Swapping residues in a nanobody against RecQ

Target, Staphylococcus ATP-dependent DNA helicase RecQ (possibly a single domain): MILQLKKLLSNEVEVFTTPFKQKATEKVFINTVEGVDRVLFSQLVEVRKKLSDKLTIAPVSIFSDYTLEEFAKRKPASKQDMINIDGVGSYKLKHYCPAFLETIQNYKAKV

Starting nanobody: QVQLQESGGGLVQPGGSLRLSCAASGTVSSFISAGWYRQAPGKERELVASISFLGNPKYAESVEGRFTISRDNVKNTLYLQMNSLKPEDTAMYYCRDDFTESWGQGTQVTVSS

Computed backbone of the complex, before any changes:
Amino acid sequence: MILQLKKLLSNEVEVFTTPFKQKATEKVFINTVEGVDRVLFSQLVEVRKKLSDKLTIAPVSIFSDYTLEEFAKRKPASKQDMINIDGVGSYKLKHYCPAFLETIQNYKAKV
Amino acid sequence: QVQLQESGGGLVQPGGSLRLSCAASGTVSSFISAGWYRQAPGKERELVASISFLGNPKYAESVEGRFTISRDNVKNTLYLQMNSLKPEDTAMYYCRDDFTESWGQGTQVTVSS
């Protein structure tokens, strides 16, 4: 849709379209529609490995790859957001999620 | 279940330094996430410094720049280096292991001339 607005505008369709604030919506919608942030996913995999090594348990016992992909896609900002993601129960929310939440927050802050 | 034992407290003059240690023992590896708290007479217990699993420290404003939290994962020991101590730092200091939710018994720090 946004990609086609440039053709439509050059066609000078006389302002019947109120294109979405053609710039404002691209950033958020496009990212969420296009799926998993693979850079963040890679960082979450490293956190899982460090935590599983420390606890001497299998990495999948922390979180599955599916759950980490959901973290990288949805980028939850709080424990409240995380509990709504498949694979996150109360035990994992309390004991494992803090490390992953911090990683996501640092990633989003870009500092 | 983990048992925490603080040490390193004592009496020191203003401007002095102390290093607190918190040794963890028990069946589970400790200090995945941990912190130091203090409680002065007549006050509520407050967070002084914490260290996250990723190794990121946080400090109370009143101690930032003077105190340094660290941990040694091999020795299962949490440290608090306290420099430039002030009388207002006088308190009982407690370590906490956030993962196990365990507290130590505390070590007294007194800063007095």
């Amino acid at each position: 849709m946004i990609l086609q607005l440039k053709k439509l505008l050059s066609n000078e369709v006389e302002v019947f379209t109120t294109p979405f604030k053609q710039k404002a919506t691209e950033k958020v919608f496009i990212n969420t529609v296009e799926g998993v942030d693979r850079v963040l996913f890679s960082q979450l995999v490293e956190v899982r490995k460090k935590l599983s090594d420390k606890l001497t348990i299998a990495p999948v016992s922390i979180f599955s790859d599916y759950t980490l992909e959901e973290f990288a896609k949805r980028k939850p900002a709080s424990k409240q957001d995380m509990i709504n993601i498949d694979g996150v129960g109360s035990y994992k929310l309390k004991h494992y999620c803090p490390a992953f939440l911090e990683t996501i927050q640092n990633y989003k802050a870009k500092v | 279940q983990v048992q925490l034992q603080e040490s390193g407290g004592g009496l020191v003059q203003p401007g002095g330094s102390l290093r607190l240690s918190c040794a963890a023992s028990g069946t589970v590896s400790s200090f995945i996430s941990a912190g130091w708290y203090r409680q002065a007479p007549g006050k509520e217990r407050e967070l002084v410094a914490s260290i996250s699993f990723l190794g990121n420290p946080k400090y109370a404003e009143s101690v930032e720049g003077r105190f340094t939290i660290s941990r040694d994962n091999v020795k299962n020991t949490l440290y608090l280096q306290m420099n430039s101590l002030k009388p207002e730092d006088t308190a009982m200091y407690y370590c906490r292991d956030d993962f196990t939710e365990s507290w130590g018994q505390g070590t007294q720090v007194t800063v007095s001339s």

The site is helical, with nonpolar Leu51, Leu55 and Ala99 among Lys50, Lys54, Lys94, His95 and Glu102. The nanobody meets it with all three CDR loops and framework Asn73. Numbering is sequential along each chain, with no antibody scheme. All structures, gains and losses here are computed, not measured. Swaps are in the nanobody, and each mutant is made from the current lead, the best design so far.

1. Does S29F+F99Y gain or lose affinity relative to the starting design? Prediction: it loses affinity. In CDR1, Ser29 only grazes the target's Lys54, while Phe99 in CDR3 rests against the target's Leu55 and His95. The mutant adds a ring at 29 and a hydroxyl at 99. It has no reliable pose, so the new contacts cannot be read.

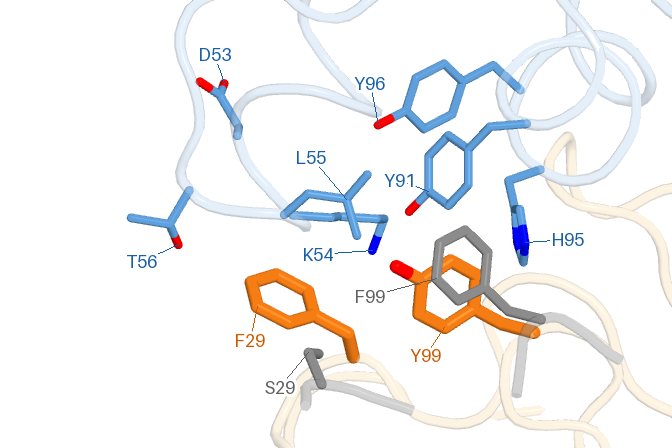
S29F+F99Y near target Lys54, Leu55 and His95, with old side chains gray, new ones orange and target residues blue. These views use one predicted model apiece and draw its polar contacts as dashes; only those that persist from model to model count as bonds in the text.

2. Would S30V+F53I tighten or loosen the grip? Prediction: loosen it greatly. Ser30 brushes target Lys54, and Phe53 in CDR2 lies against target Lys50, Leu51 and Ala99. No dependable pose emerges. Isoleucine is nonpolar but may not cover that surface as a flat ring does, although Val30 could also be responsible.

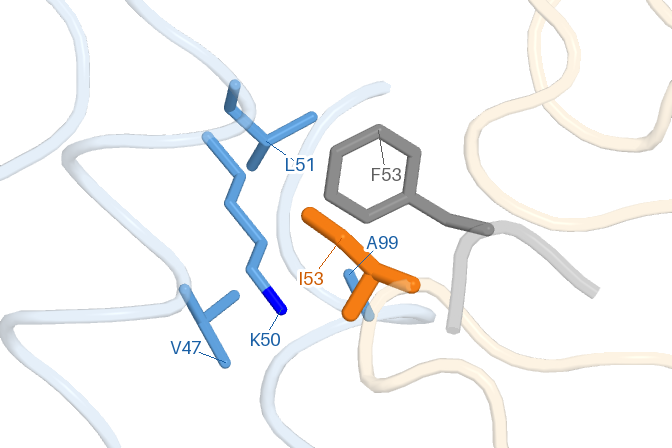
F53I beside target Val47, Lys50, Leu51 and Ala99.

3. Is F53E+F99I a stronger or weaker binder than the current lead? Prediction: much weaker. Both interface phenylalanines go, and the placement becomes uncertain. Glu53 would bring charge to the target's nonpolar Leu51 and Ala99, while Ile99 offers no ring to its Leu55 and His95. Either could be costly.

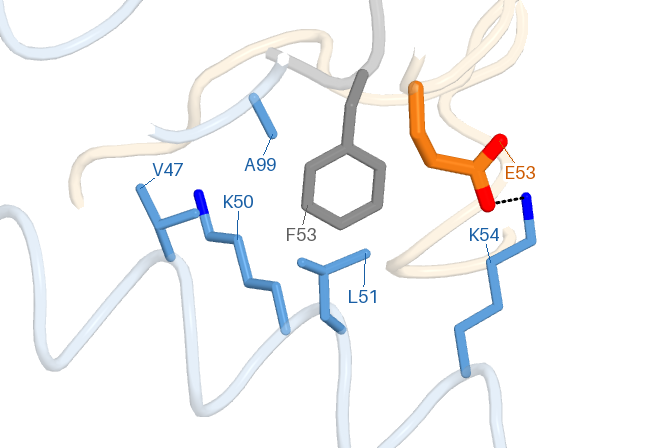
F53E beside target Lys50, Leu51, Lys54 and Ala99.

4. Is S29R+E101R beneficial for engaging the target? Prediction: no, it is highly detrimental. Glu101 in CDR3 forms a salt bridge with target Lys94, and Ser29 sits by target Lys54. The mutant lacks a credible pose. Putting arginines near both lysines plausibly replaces attraction with repulsion.

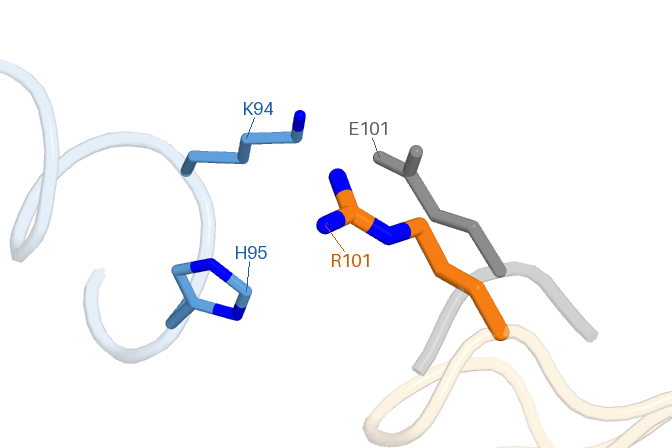
E101R near target Lys94 and His95.

5. Does V28T+S29A gain or lose affinity? Prediction: it gains affinity. Val28 has no stable target contact, whereas Thr28 makes a backbone hydrogen bond to target Lys54. Ala29 lightly touches that lysine and now target Leu55 too. The nanobody's Ser30 also gains a backbone bond to Lys54, while its Asn73 loses a hydrogen bond there. The pair may seat CDR1 better, and both swaps carry forward.

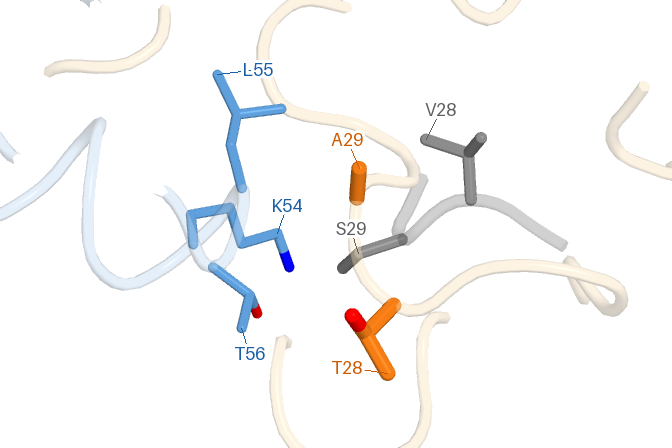
V28T+S29A beside target Lys54, Leu55 and Thr56.

6. Would S52N+N56T tighten or loosen the grip? Prediction: loosen it sharply. Ser52 and Asn56 in CDR2 both hydrogen-bond to target Glu102, and Asn56 also leans against it. The replacements can donate hydrogen bonds too, yet no trustworthy pose results. Donor length and direction may matter around this carboxylate.

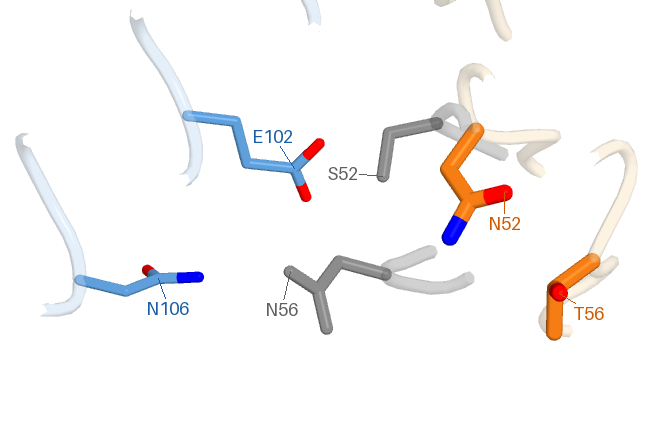
S52N+N56T near target Glu102 and Asn106.

7. Is N56T+E101D stronger or weaker than the current lead? Prediction: stronger. Thr56 keeps the hydrogen bond to target Glu102, without asparagine's packing, and the shorter Asp101 keeps the salt bridge to target Lys94. These contacts do not explain the gain. Since Thr56 is accommodated here, S52N looks the likelier problem in mutant 6. Thr56 and Asp101 join the current lead.

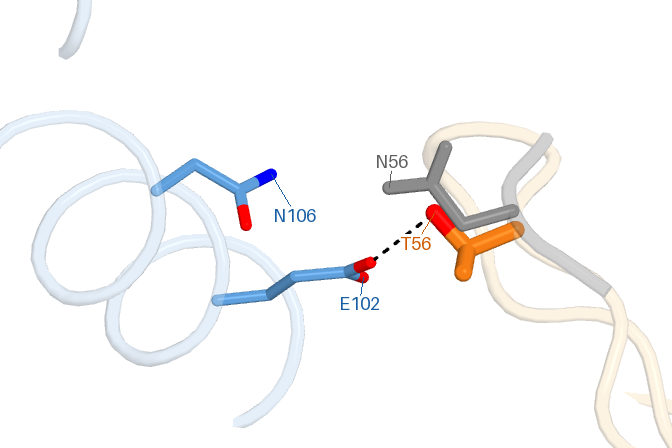
N56T near target Glu102 and Asn106.

8. Is L54E+F99L beneficial? Prediction: no, it is very harmful. The nanobody's Leu54 lies against target Glu102 and Thr103. Phe99 now contacts target Leu55, His95 and Tyr96, with a backbone hydrogen bond to His95. The mutant cannot be placed reliably. Glu54 could repel Glu102, and Leu99 may fill the ring's space poorly.

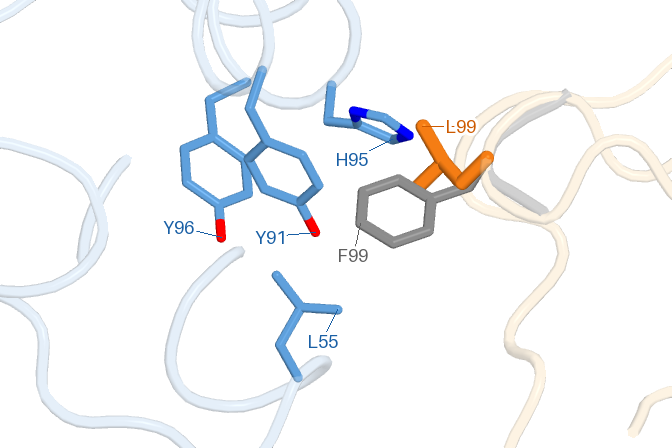
F99L overlaid on the earlier design's pose, beside target Leu55, His95 and Tyr96.

9. Does I32Q+L54W gain or lose affinity? Prediction: it loses a great deal. Ile32 in CDR1 nestles against target Leu51, Lys54 and Leu55, where a polar glutamine seems ill suited. Tryptophan may be too bulky for leucine's place by target Glu102 and Thr103. With the pose unsettled, both explanations remain inferences.

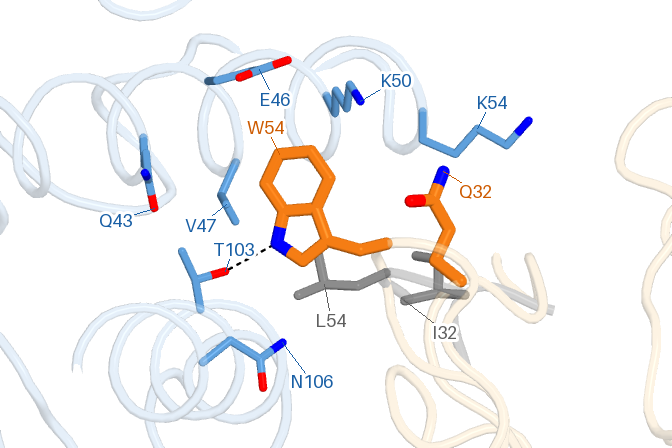
I32Q+L54W with target residues including Lys50, Lys54, Thr103 and Asn106.

10. Would S52Y+T56G tighten or loosen the grip? Prediction: loosen it considerably. Both small hydroxyl residues that bond to target Glu102 are replaced, and no firm pose is found. Glycine has no side chain to donate a bond, and tyrosine carries its hydroxyl much farther out than serine, so this polar anchor is probably disrupted.

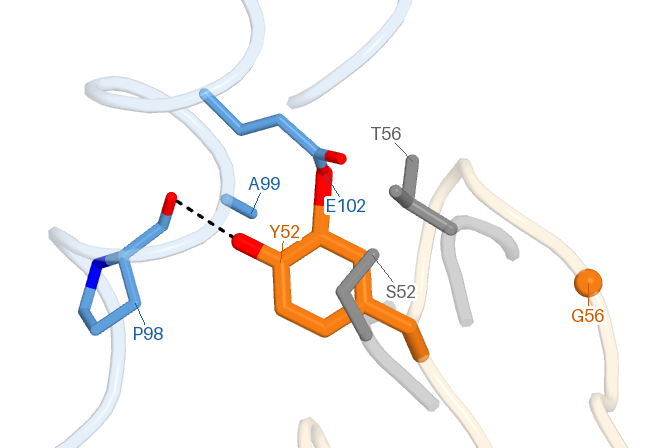
S52Y+T56G near target Pro98, Ala99 and Glu102.

11. Is I32F+S52R stronger or weaker than the current lead? Prediction: far weaker. Phenylalanine keeps position 32 nonpolar for target Leu51 and Leu55, and arginine could in principle pair with target Glu102, serine's partner. Yet the pose is unreliable. Both replacements are larger, so crowding may outweigh their suitable chemistry.

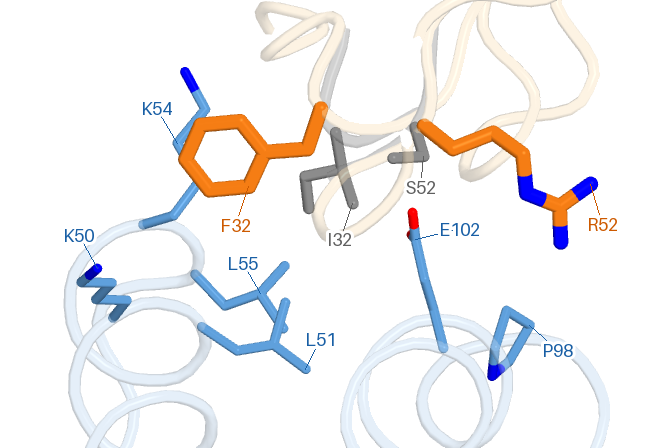
I32F+S52R overlaid on the earlier design's pose, near target Leu51, Leu55 and Glu102.

12. Is S30Q+F99L beneficial? Prediction: no, it is strongly detrimental. Ser30 has its backbone bond to target Lys54, and Phe99 covers target Leu55, His95 and Tyr96. The mutant gives no convincing pose. Sharing Leu99 with mutant 8 casts suspicion on losing the ring, but Gln30 might also disturb CDR1.

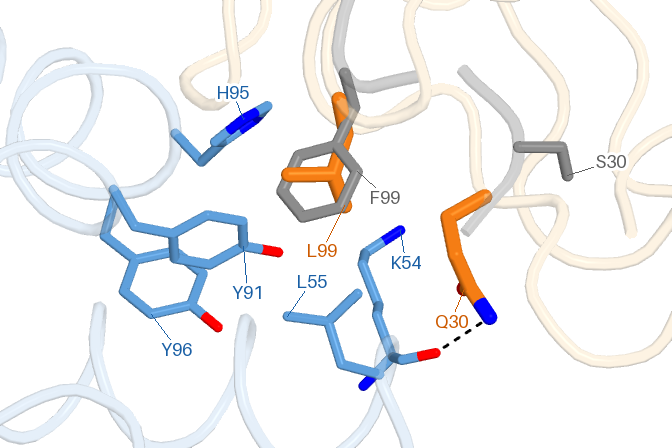
S30Q+F99L near target Lys54, Leu55, His95 and Tyr96.

13. Does A29M+S30L gain or lose affinity? Prediction: it loses affinity. Met29 packs against target Leu55, which Ala29 only skims. However, Leu30 has no lasting contact, and Ser30's backbone bond to target Lys54 is gone. Side chains can influence where the backbone lies, and the added nonpolar contact apparently does not compensate.

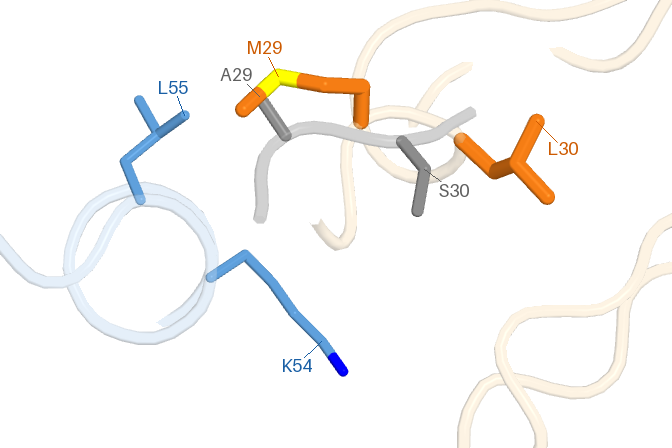
A29M+S30L beside target Lys54 and Leu55.

14. Would F53R+L54I tighten or loosen the grip? Prediction: loosen it severely. Arg53 puts positive charge where the ring meets target Lys50, Leu51 and Ala99. Ile54 merely moves a branch in the side chain facing target Glu102 and Thr103. The pose is undetermined, but arginine is chemically the more suspect swap.

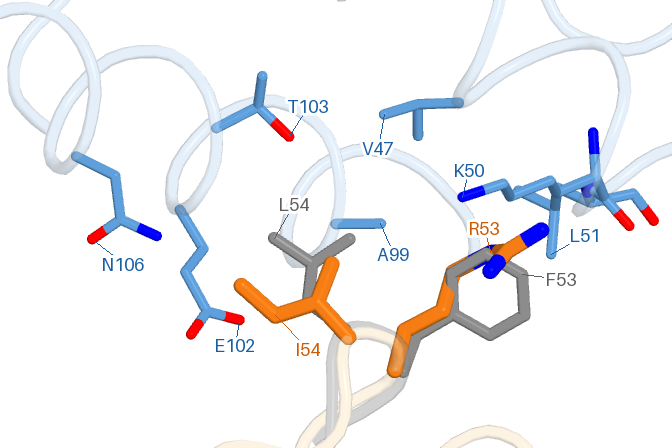
F53R+L54I overlaid on the earlier design's pose, near target Lys50, Leu51, Ala99 and Glu102.

15. Is A29V+F53Y stronger or weaker than the current lead? Prediction: much weaker. Val29 only grazes target Lys54 and Leu55. Tyr53 retains target Lys50 and Ala99, trades Leu51 for Val47, and adds a backbone bond to Glu102. The nanobody's Leu54 gains a backbone bond to target Glu102 and packing on Asn106, but its Ile32 loses target Leu55. Contact with the two target leucines may be worth more than these additions.

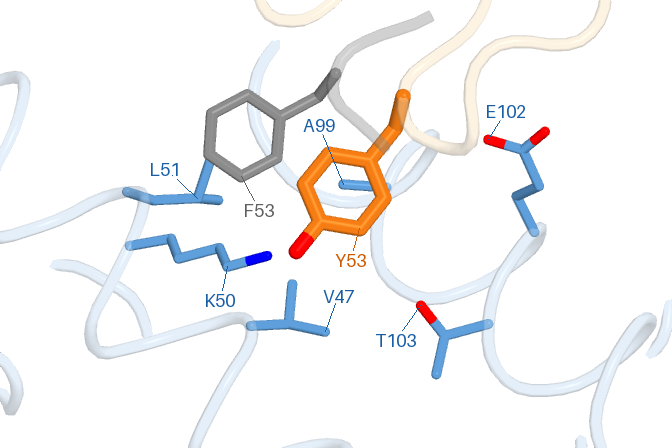
F53Y beside target Val47, Lys50, Leu51, Ala99 and Glu102.

16. Is F99Y+D101L beneficial? Prediction: no, it is highly detrimental. Tyr99 still rests on target Leu55 and His95, but lacks phenylalanine's contact with Tyr96 and its backbone bond to His95. Uncharged Leu101 merely brushes target Lys94, with no salt bridge. Both CDR3 anchors are altered, and their separate costs are unknown.

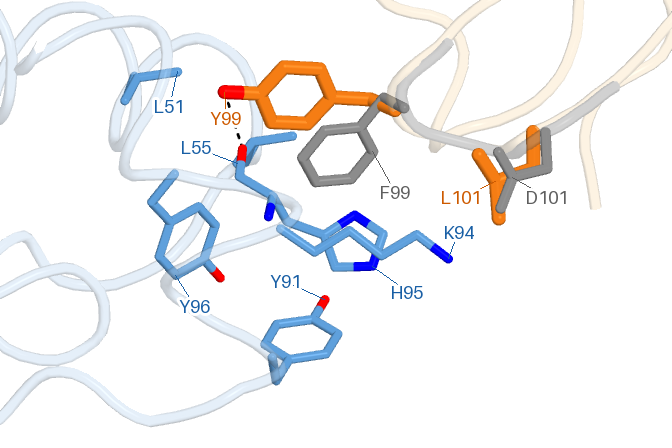
F99Y+D101L near target Leu55, Lys94, His95 and Tyr96.

17. Does L54I+T100F gain or lose affinity? Prediction: it gains affinity. Ile54 stays against target Glu102 but gives up Thr103, and neither Thr100 nor Phe100 contacts the target consistently. Elsewhere, Ala29 settles onto target Leu55, Phe53 adds packing on target Lys54, and Asn73 regains its hydrogen bond to that lysine. The benefit may come from a subtle reseating. Both swaps are kept, and tolerance of Ile54 points further to Arg53 in mutant 14.

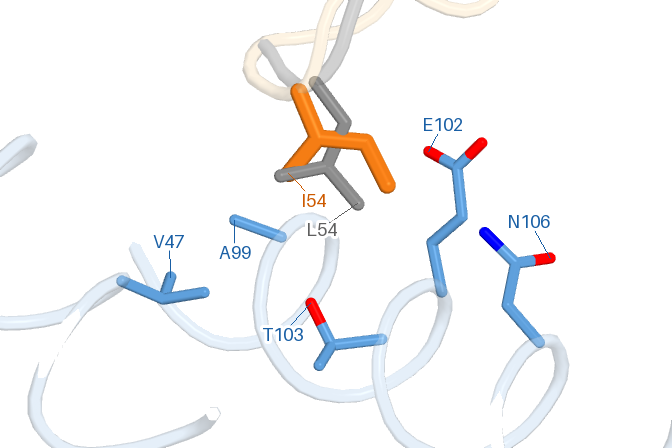
L54I near target Ala99, Glu102, Thr103 and Asn106.

The best design overall is V28T+S29A+L54I+N56T+T100F+E101D. It is predicted to bind far better than the start, with a confidently modelled interface, although Thr28's backbone bond is not among its final contacts.

Final nanobody: QVQLQESGGGLVQPGGSLRLSCAASGTTASFISAGWYRQAPGKERELVASISFIGTPKYAESVEGRFTISRDNVKNTLYLQMNSLKPEDTAMYYCRDDFFDSWGQGTQVTVSS

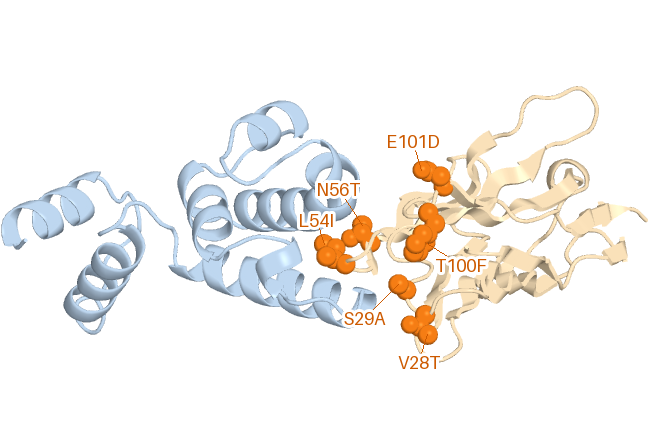
The final complex, with the target pale blue, the nanobody pale orange and side chains that differ from the start as orange spheres.

What does this target want from a binder? Because the swaps come in pairs, individual preferences remain inferences. The predictions favor a nonpolar core: Ile32 against target Leu51, Lys54 and Leu55; Phe53 against target Lys50, Leu51, Lys54 and Ala99; and Phe99 against target Leu55, His95 and Tyr96. Every mutant that changes one of these fares worse, even with tyrosine for phenylalanine.

Around that core, the predictions favor small hydrogen-bond donors, Ser52 and Thr56, for target Glu102, with a medium aliphatic residue at 54 and an acid at 101 for target Lys94. Compact Ala29 and Ser30 suit the surface at target Lys54, which framework Asn73 also engages. The models argue against charge in the core, extra bulk at 29, 30 or 52, like charges facing Lys94 or Glu102, and new peripheral contacts that come at the expense of the target's Leu51 and Leu55.